Designing a nanobody against a bacterial MerR family regulator

The starting design is a nanobody with this sequence: QVQLVESGGGLVQPRGSLRLSCAASGFTLSSYNVSWYRQAPGKEREMVSTINRNGWLINYSDSVKGRFTISRDNAKNTVYLHMNSLKPEDTAVYYCNAADDDDEPWGQGTQVTVSS

Its target is a bacterial MerR family transcriptional regulator: MADDTLFDRPVYVISVAAELASMHPQTLRMYERRGLVAPRRLPNNRRMYSQQDLERLRRIQELTEIGLNLAGVERVLELEHLVASLQADMERLRAEMEEAARRFRKEVQRVEQSHRHDLVPVGSAAVIALRRRTGGGER

A model of the two together, with the target as the first chain:
């Protein structure tokens, strides 16, 4: 909670964010317009950047440095998001399958123990009544 | 004329759902990032959610995360805010904005009222 809150917290005005990213403020505004970064806005409509936003800006720089134009950067970032989402989905499914397998093994063990210890566990009241008659030796 | 029209607000019971619409006329919304804001009586306008023009970069405020979903349908020139598990605290006028400039005007908004 604290780390996610701090990492996503909007703390930098555009001039500071631009300085930290080694970019001109107009470059940050252009990236926002293209949908590559989405700073939050305070009530006075001031742009505020988070640490997460700064890391995205650095990623954009890395991609432009290897020769992508901004259309290419846009496409790569979109694909990276899709990959991360699919990986998260796969991990969630994997954890669910492991939990289901664990529950299944536990149920199998319960059935095996029931088989060993009790011939009529559901009919305990009926079995008790039957035992009482049998144990009474009245007949 | 060039305008954004918010709609879909209304009176709803707590834990209910609403879907707000932000429809553009006179221009193509697919080239713009869209944000939803809300303003409760006596409070400052606050950002609720954003979606970038391609639909993949989405943010929510902490107060609505997990309950609200923003989406866009560029073929219908519209952005939606699906609101679930509504609380009295969500009562406000909701605005959408296609910000590409600091001077972008606000629409009239749509009132959402969550009664108890």
């Amino acid at each position: 909670m604290a780390d996610d809150t701090l990492f996503d917290r909007p703390v930098y005005v555009i001039s500071v964010a631009a300085e930290l990213a080694s970019m001109h403020p107009q470059t940050l505004r252009m990236y926002e317009r293209r949908g590559l970064v989405a700073p939050r806005r305070l009530p006075n409509n001031r742009r505020m950047y988070s640490q997460q936003d700064l890391e995205r800006l650095r990623r954009i720089q890395e991609l432009t440095e290897i020769g992508l134009n901004l259309a290419g950067v846009e496409r790569v970032l979109e694909l990276e998001h899709l990959v991360a989402s699919l990986q998260a989905d796969m991990e969630r499914l994997r954890a669910e399958m492991e939990e289901a397998a664990r529950r299944f093994r536990k149920e199998v063990q319960r059935v095996e123990q029931s088989h060993r210890h009790d011939l009529v566990p559901v009919g305990s009241a009926a079995v008790i009544a039957l035992r009482r008659r049998t144990g009474g030796g009245e007949r | 004329q060039v305008q954004l029209v918010e709609s879909g607000g209304g009176l709803v019971q707590p834990r209910g759902s609403l879907r707000l619409s932000c429809a553009a006329s006179g221009f193509t919304l697919s080239s713009y990032n869209v944000s939803w804001y809300r303003q409760a009586p006596g409070k400052e306008r606050e950002m609720v959610s954003t979606i970038n023009r391609n639909g993949w970069l989405i943010n929510y405020s902490d107060s609505v995360k997990g309950r609200f979903t923003i989406s866009r349908d560029n073929a219908k020139n519209t952005v939606y805010l699906h609101m679930n598990s509504l609380k009295p605290e969500d009562t406000a006028v909701y605005y959408c904005n296609a910000a590409d400039d600091d001077d972008e005007p606000w629409g009239q908004g749509t009132q959402v009222t969550v009664s108890s």

All structures and binding effects here are computed rather than measured, and may be mistaken. Residues are numbered sequentially along each chain, not by an antibody scheme.

The nanobody leans heavily on CDR2. Its Asn52, Arg53 and Asn59, along with Asn33 of CDR1, hydrogen-bond to the target backbone between Glu32 and Ala38. Binder Trp56 rests against the target helix bearing Leu77, Glu78 and His81, while neighboring Leu57 meets target Val37, Ala38 and Arg56. Framework residues lie along target Arg40, Arg41 and Pro43, and Asp102 of CDR3 forms salt bridges with target Arg41 and Arg47. Each mutant is compared with the parent sequence, meaning the best design so far.

1. R53G is predicted to destabilize the complex greatly. In CDR2, Arg53 packs against target Arg34, hydrogen-bonds to its backbone and pairs with target Glu74. With glycine, no reliable pose emerges, suggesting that these contacts outweigh any repulsion between the two arginines.

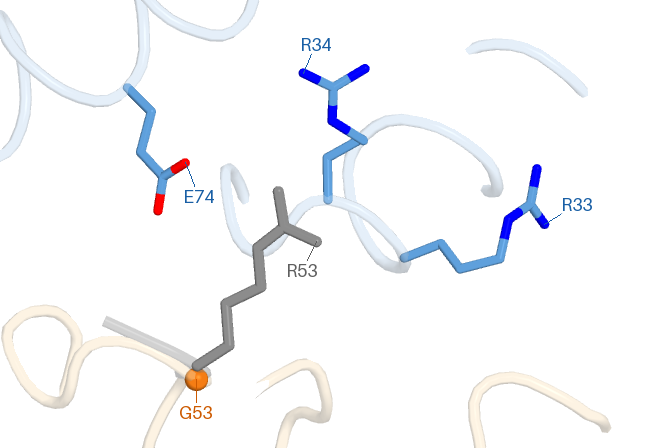
R53G, with the old side chain gray, the new residue orange, and target Arg33, Arg34 and Glu74 blue. In every panel, a dashed line is a polar contact in that particular model; some don't hold up in repeat predictions, and the text doesn't count them.

2. A99M/D101E is superior by the score and becomes the parent sequence. In CDR3, Ala99 grazes target Arg41, whereas Met99 finds no consistent partner, and position 101 trades faint contact with target Arg29 for faint contact with Arg33. Framework Asp62 gains a salt bridge to target Arg40, while framework Tyr37 leaves target Arg41. The benefit may be indirect, and neither substitution can be credited alone.

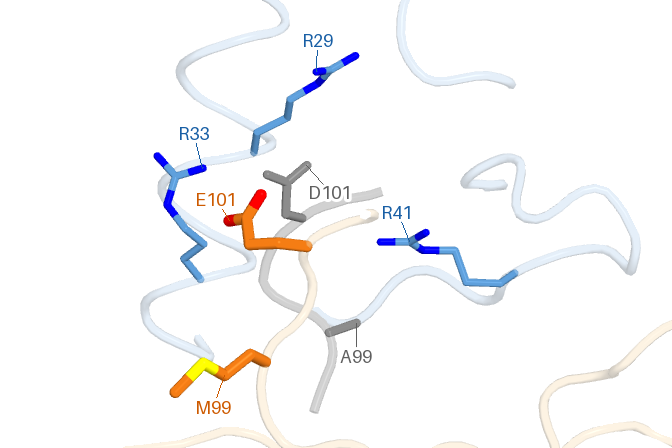
A99M/D101E with target Arg29, Arg33 and Arg41.

3. N54Q is predicted to stabilize the complex and is carried forward. This CDR2 residue keeps its hydrogen bond to target Glu74 and its packing against Glu78, and adds a hydrogen bond to the backbone of target Arg34. Glutamine's extra methylene probably supplies the reach.

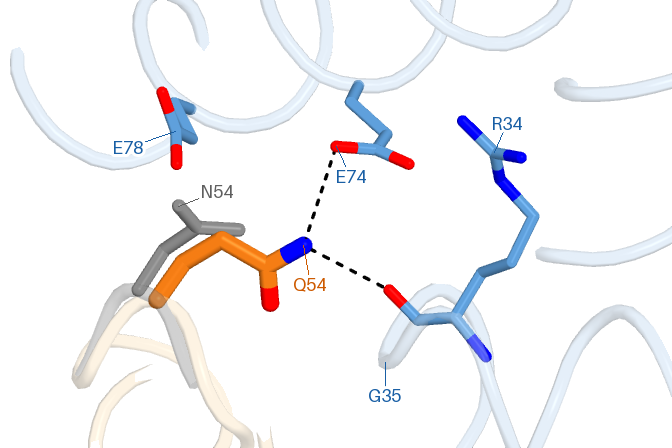
N54Q with target Arg34, Gly35, Glu74 and Glu78.

4. L57F is far inferior by the score. Leu57 of CDR2 nestles against target Val37, Ala38 and Arg56, but the mutant cannot be placed with confidence. A rigid ring may be too bulky here, even though it preserves hydrophobicity.

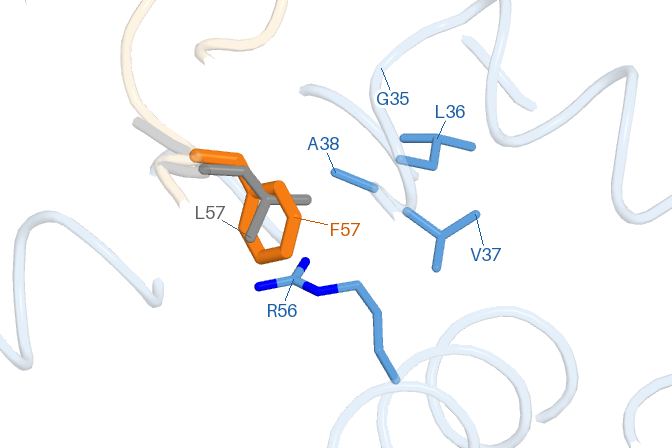
L57F with target Val37, Ala38 and Arg56.

5. Q54L is predicted to destabilize the complex, so Gln54 stays. Leucine rests against target Glu74, but loses glutamine's packing against target Glu78 and its hydrogen bonds to Glu74 and the Arg34 backbone. An amide seems better suited to this acidic patch.

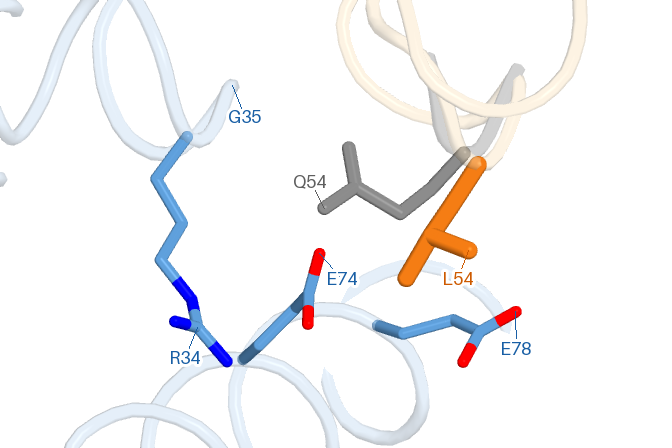
Q54L beside target Arg34, Glu74 and Glu78.

6. By the score, N52R/L57Q is much inferior. In the parent sequence, binder Asn52 hydrogen-bonds to the backbone of target Gly35, and binder Leu57 packs around target Val37. The mutant has no dependable pose. Crowding at 52 or added polarity at 57 could be responsible, and this pair cannot distinguish them.

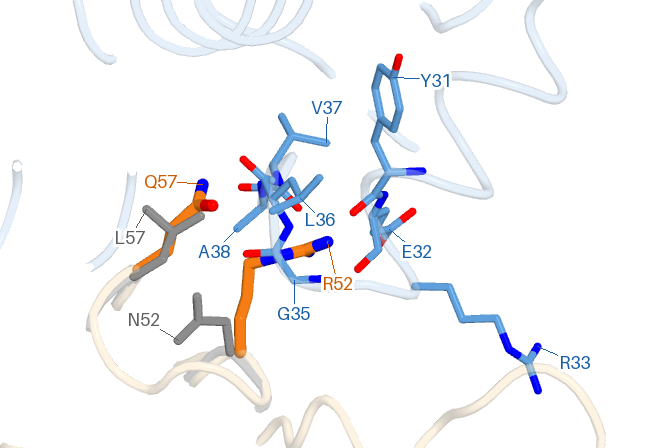
N52R/L57Q laid onto the earlier pose, with target Gly35, Val37 and Ala38.

7. N59R/E101W is inferior by the score. In CDR2, Arg59 retains asparagine's hydrogen bond to the backbone of target Ala38, packs there and gains a salt bridge to target Asp53, but also approaches the positive target Arg56. Binder position 101 stays peripheral, brushing target Glu32 instead of Arg33. Charge repulsion or a poorly buried tryptophan might outweigh the new salt bridge.

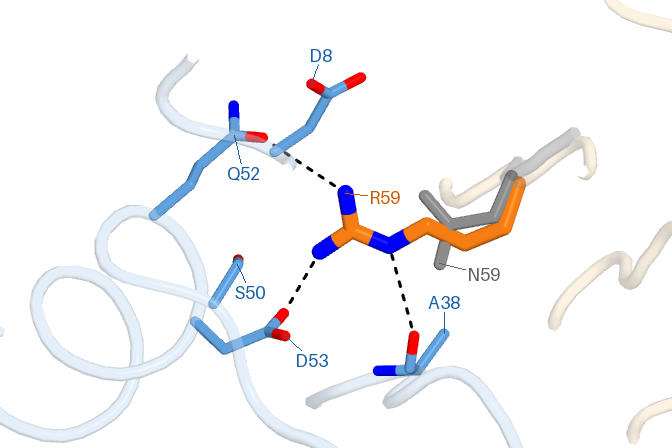
N59R with target Asp8, Ala38 and Asp53.

8. N33T is about level with the parent sequence by the score and is not kept. In CDR1, threonine loses the hydrogen bond to the backbone of target Glu32 and only skims Glu32 and Gly35. Binder Arg53 and Gln54 lose their bonds to target Glu74, and binder Leu57 leaves target Arg56. New hydrogen bonds may compensate, from binder Glu44 and Arg53 to the target backbone at Asn44 and Arg33, respectively.

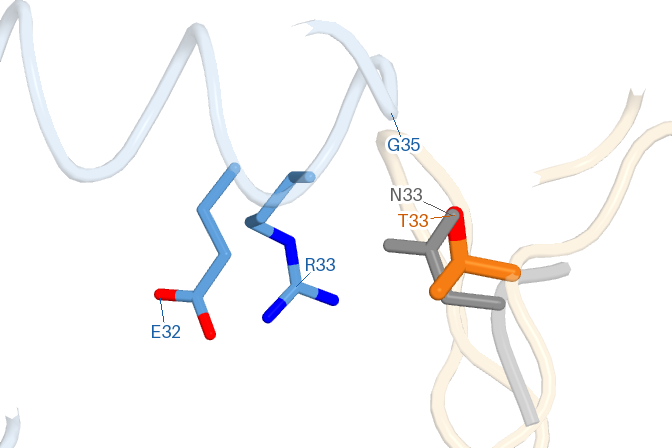
N33T with target Glu32, Arg33 and Gly35.

9. W56I/D100Y is predicted to destabilize the complex severely. In CDR2, the smaller Ile56 still meets target Glu78 and His81 but no longer reaches Leu77. In CDR3, Tyr100 gives up aspartate's salt bridges to target Arg41 and Arg47 for a glancing contact with target Arg33. Either loss could matter, as could framework Glu44 parting from target Pro43.

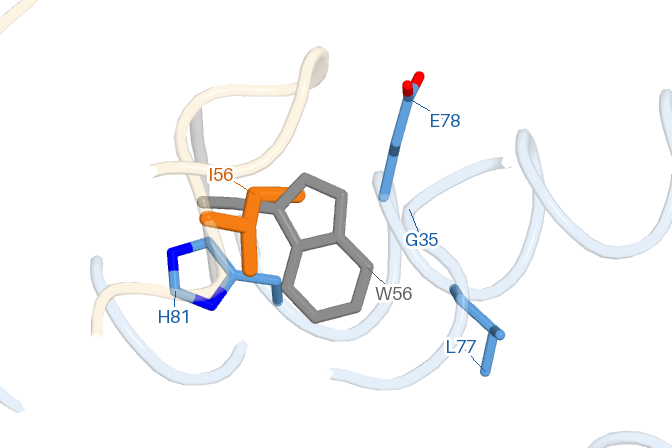
W56I with target Leu77, Glu78 and His81.

10. D100N is superior by the score and joins the parent sequence. Binder Asp100 pairs with target Arg41 and Arg47 but sits near the negative Glu32. Asn100 instead makes a backbone hydrogen bond with target Arg33. Relieving repulsion, perhaps while letting CDR3 resettle, appears to be worth more than the salt bridges.

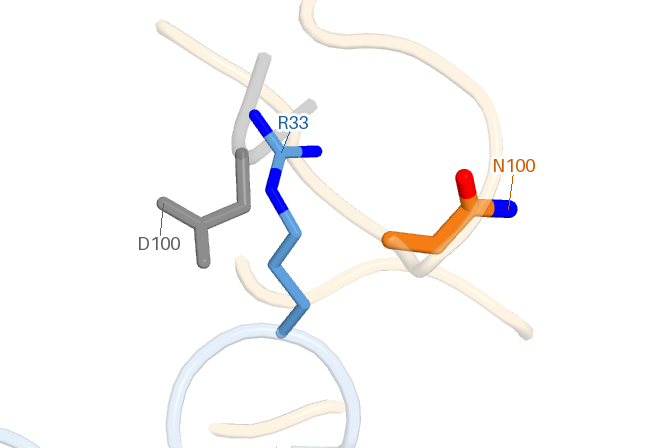
D100N with target Arg33, the old binder laid onto the new pose.

11. N52T/N100D proves far inferior by the score. Binder Thr52 still touches target Gly35 but lacks asparagine's hydrogen bond to it. Binder Asp100 again lies near target Glu32, and the backbone hydrogen bond shifts from target Arg33 to Arg41. Binder Asn33 also loses its bond to target Arg33. Undoing the previous gain probably hurts, and threonine may add to the cost.

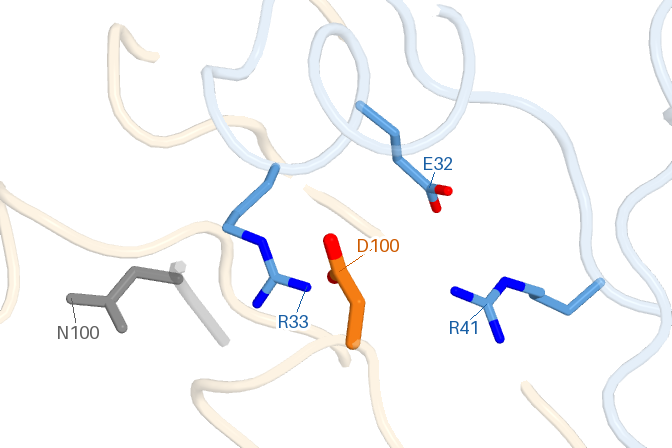
N100D with target Glu32, Arg33 and Arg41, the old binder laid onto the new pose.

12. N33F/N52F is predicted to destabilize the complex sharply. The two binder asparagines hydrogen-bond to the target backbone at Glu32, Arg33 and Gly35, and without them no convincing pose is found. Phenylalanine side chains cannot form those bonds and may not fit, though each substitution's share is unknown.

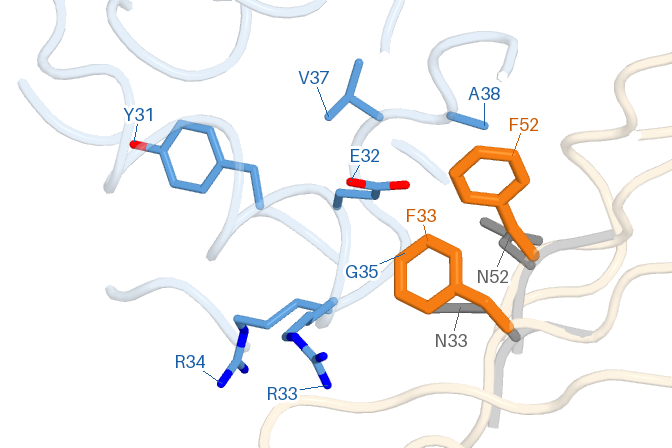
N33F/N52F laid onto the earlier pose, with target Glu32, Arg33 and Gly35.

13. W56R/L57Y is greatly inferior by the score. Arginine at binder position 56 keeps target Glu78 and His81 but loses tryptophan's contacts with target Leu77 and Arg56. Binder Tyr57 exchanges target Ala38 for Leu36, and framework Glu44 leaves target Pro43. Poorer hydrophobic fit at either CDR2 position is a plausible cause.

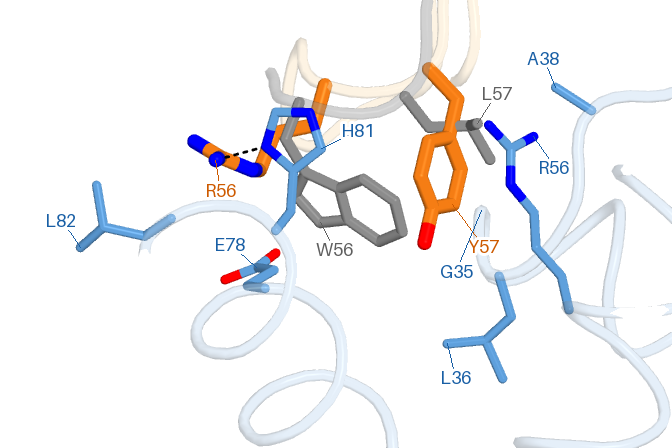
W56R/L57Y with target Leu36, Ala38, Arg56, Glu78 and His81.

14. N33L is predicted to destabilize the complex. Binder Asn33 now hydrogen-bonds to the backbones of target Glu32 and Arg33, whereas leucine makes only light contact with target Glu32, Gly35, Val37 and Ala38. Since threonine is tolerated in an earlier parent sequence, small size and polarity may matter more than any particular bond.

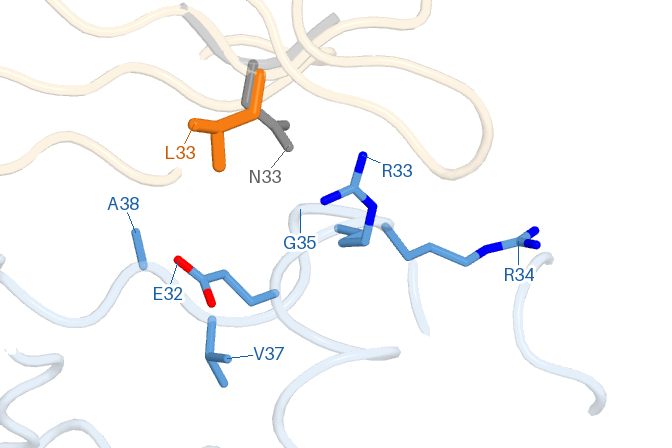
N33L with target Glu32, Arg33, Gly35, Val37 and Ala38.

15. R53E is inferior by the score. Binder Arg53 packs against target Arg34 and bonds to its backbone, while glutamate loses both contacts and brings negative charge near target Glu74. Arg53 no longer pairs with Glu74 in this parent sequence, so the lost Arg34 contacts and new repulsion are the likelier causes.

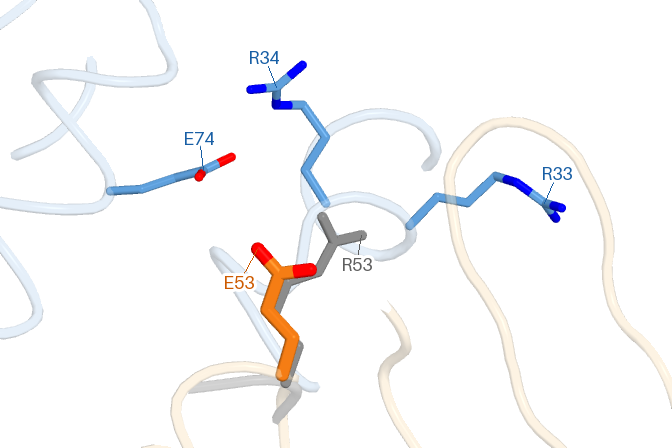
R53E with target Arg33, Arg34 and Glu74.

16. N52R is predicted to destabilize the complex drastically. Binder Asn52 sits against target Gly35 and bonds to its backbone, but arginine leaves the nanobody without a trustworthy pose, probably for lack of room. This substitution could therefore account for mutant 6, leaving the effect of L57Q unresolved.

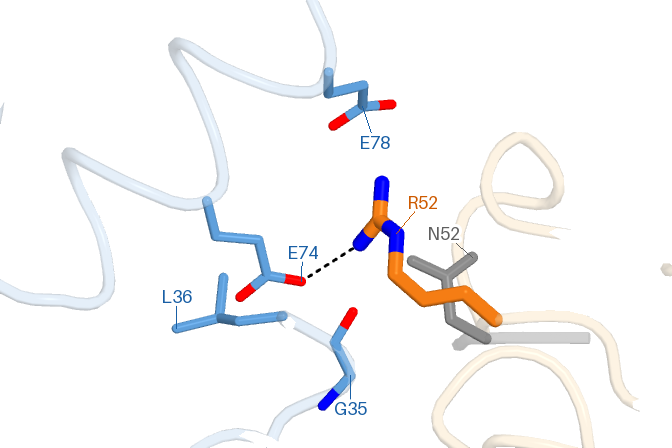
N52R with target Gly35, Leu36, Glu74 and Glu78.

The best design is mutant 10, which carries N54Q/A99M/D100N/D101E and is far superior to the start by the score: QVQLVESGGGLVQPRGSLRLSCAASGFTLSSYNVSWYRQAPGKEREMVSTINRQGWLINYSDSVKGRFTISRDNAKNTVYLHMNSLKPEDTAVYYCNAMNEDDEPWGQGTQVTVSS

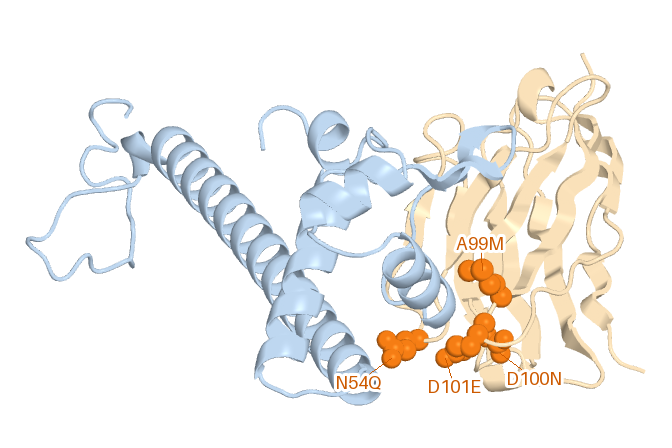
The final complex, with the target pale blue, the binder pale orange and the side chains that differ from the start as orange spheres.

In this confidently modelled interface, much of the recognition involves the target backbone from Glu32 to Ala38. The predictions favor compact polar side chains facing it: asparagine at binder positions 52 and 33, with threonine tolerated at 33 in an earlier background, and the less thoroughly tested Asn59. They also favor binder Arg53 against target Arg34, and glutamine at 54, although it ends up only packing against target Glu78. For hydrophobic packing, they prefer a broad tryptophan at 56, reaching target Leu77, and a modestly sized leucine at 57.

In CDR3, the predictions favor neutral Asn100 over aspartate. Its neighbors Met99 and Glu101, introduced together, respectively pack against target Glu32 and Arg33 and pair with target Arg34. Further salt bridges join binder Glu104 to target Arg33, binder Asp62 to target Arg9 and Arg40, and binder Lys65 to target Asp8. The predictions argue against bulk at binder position 52, aromatic rings at 57, leucine at 33 or 54, glycine at 53, and negative charge at 53 or 100.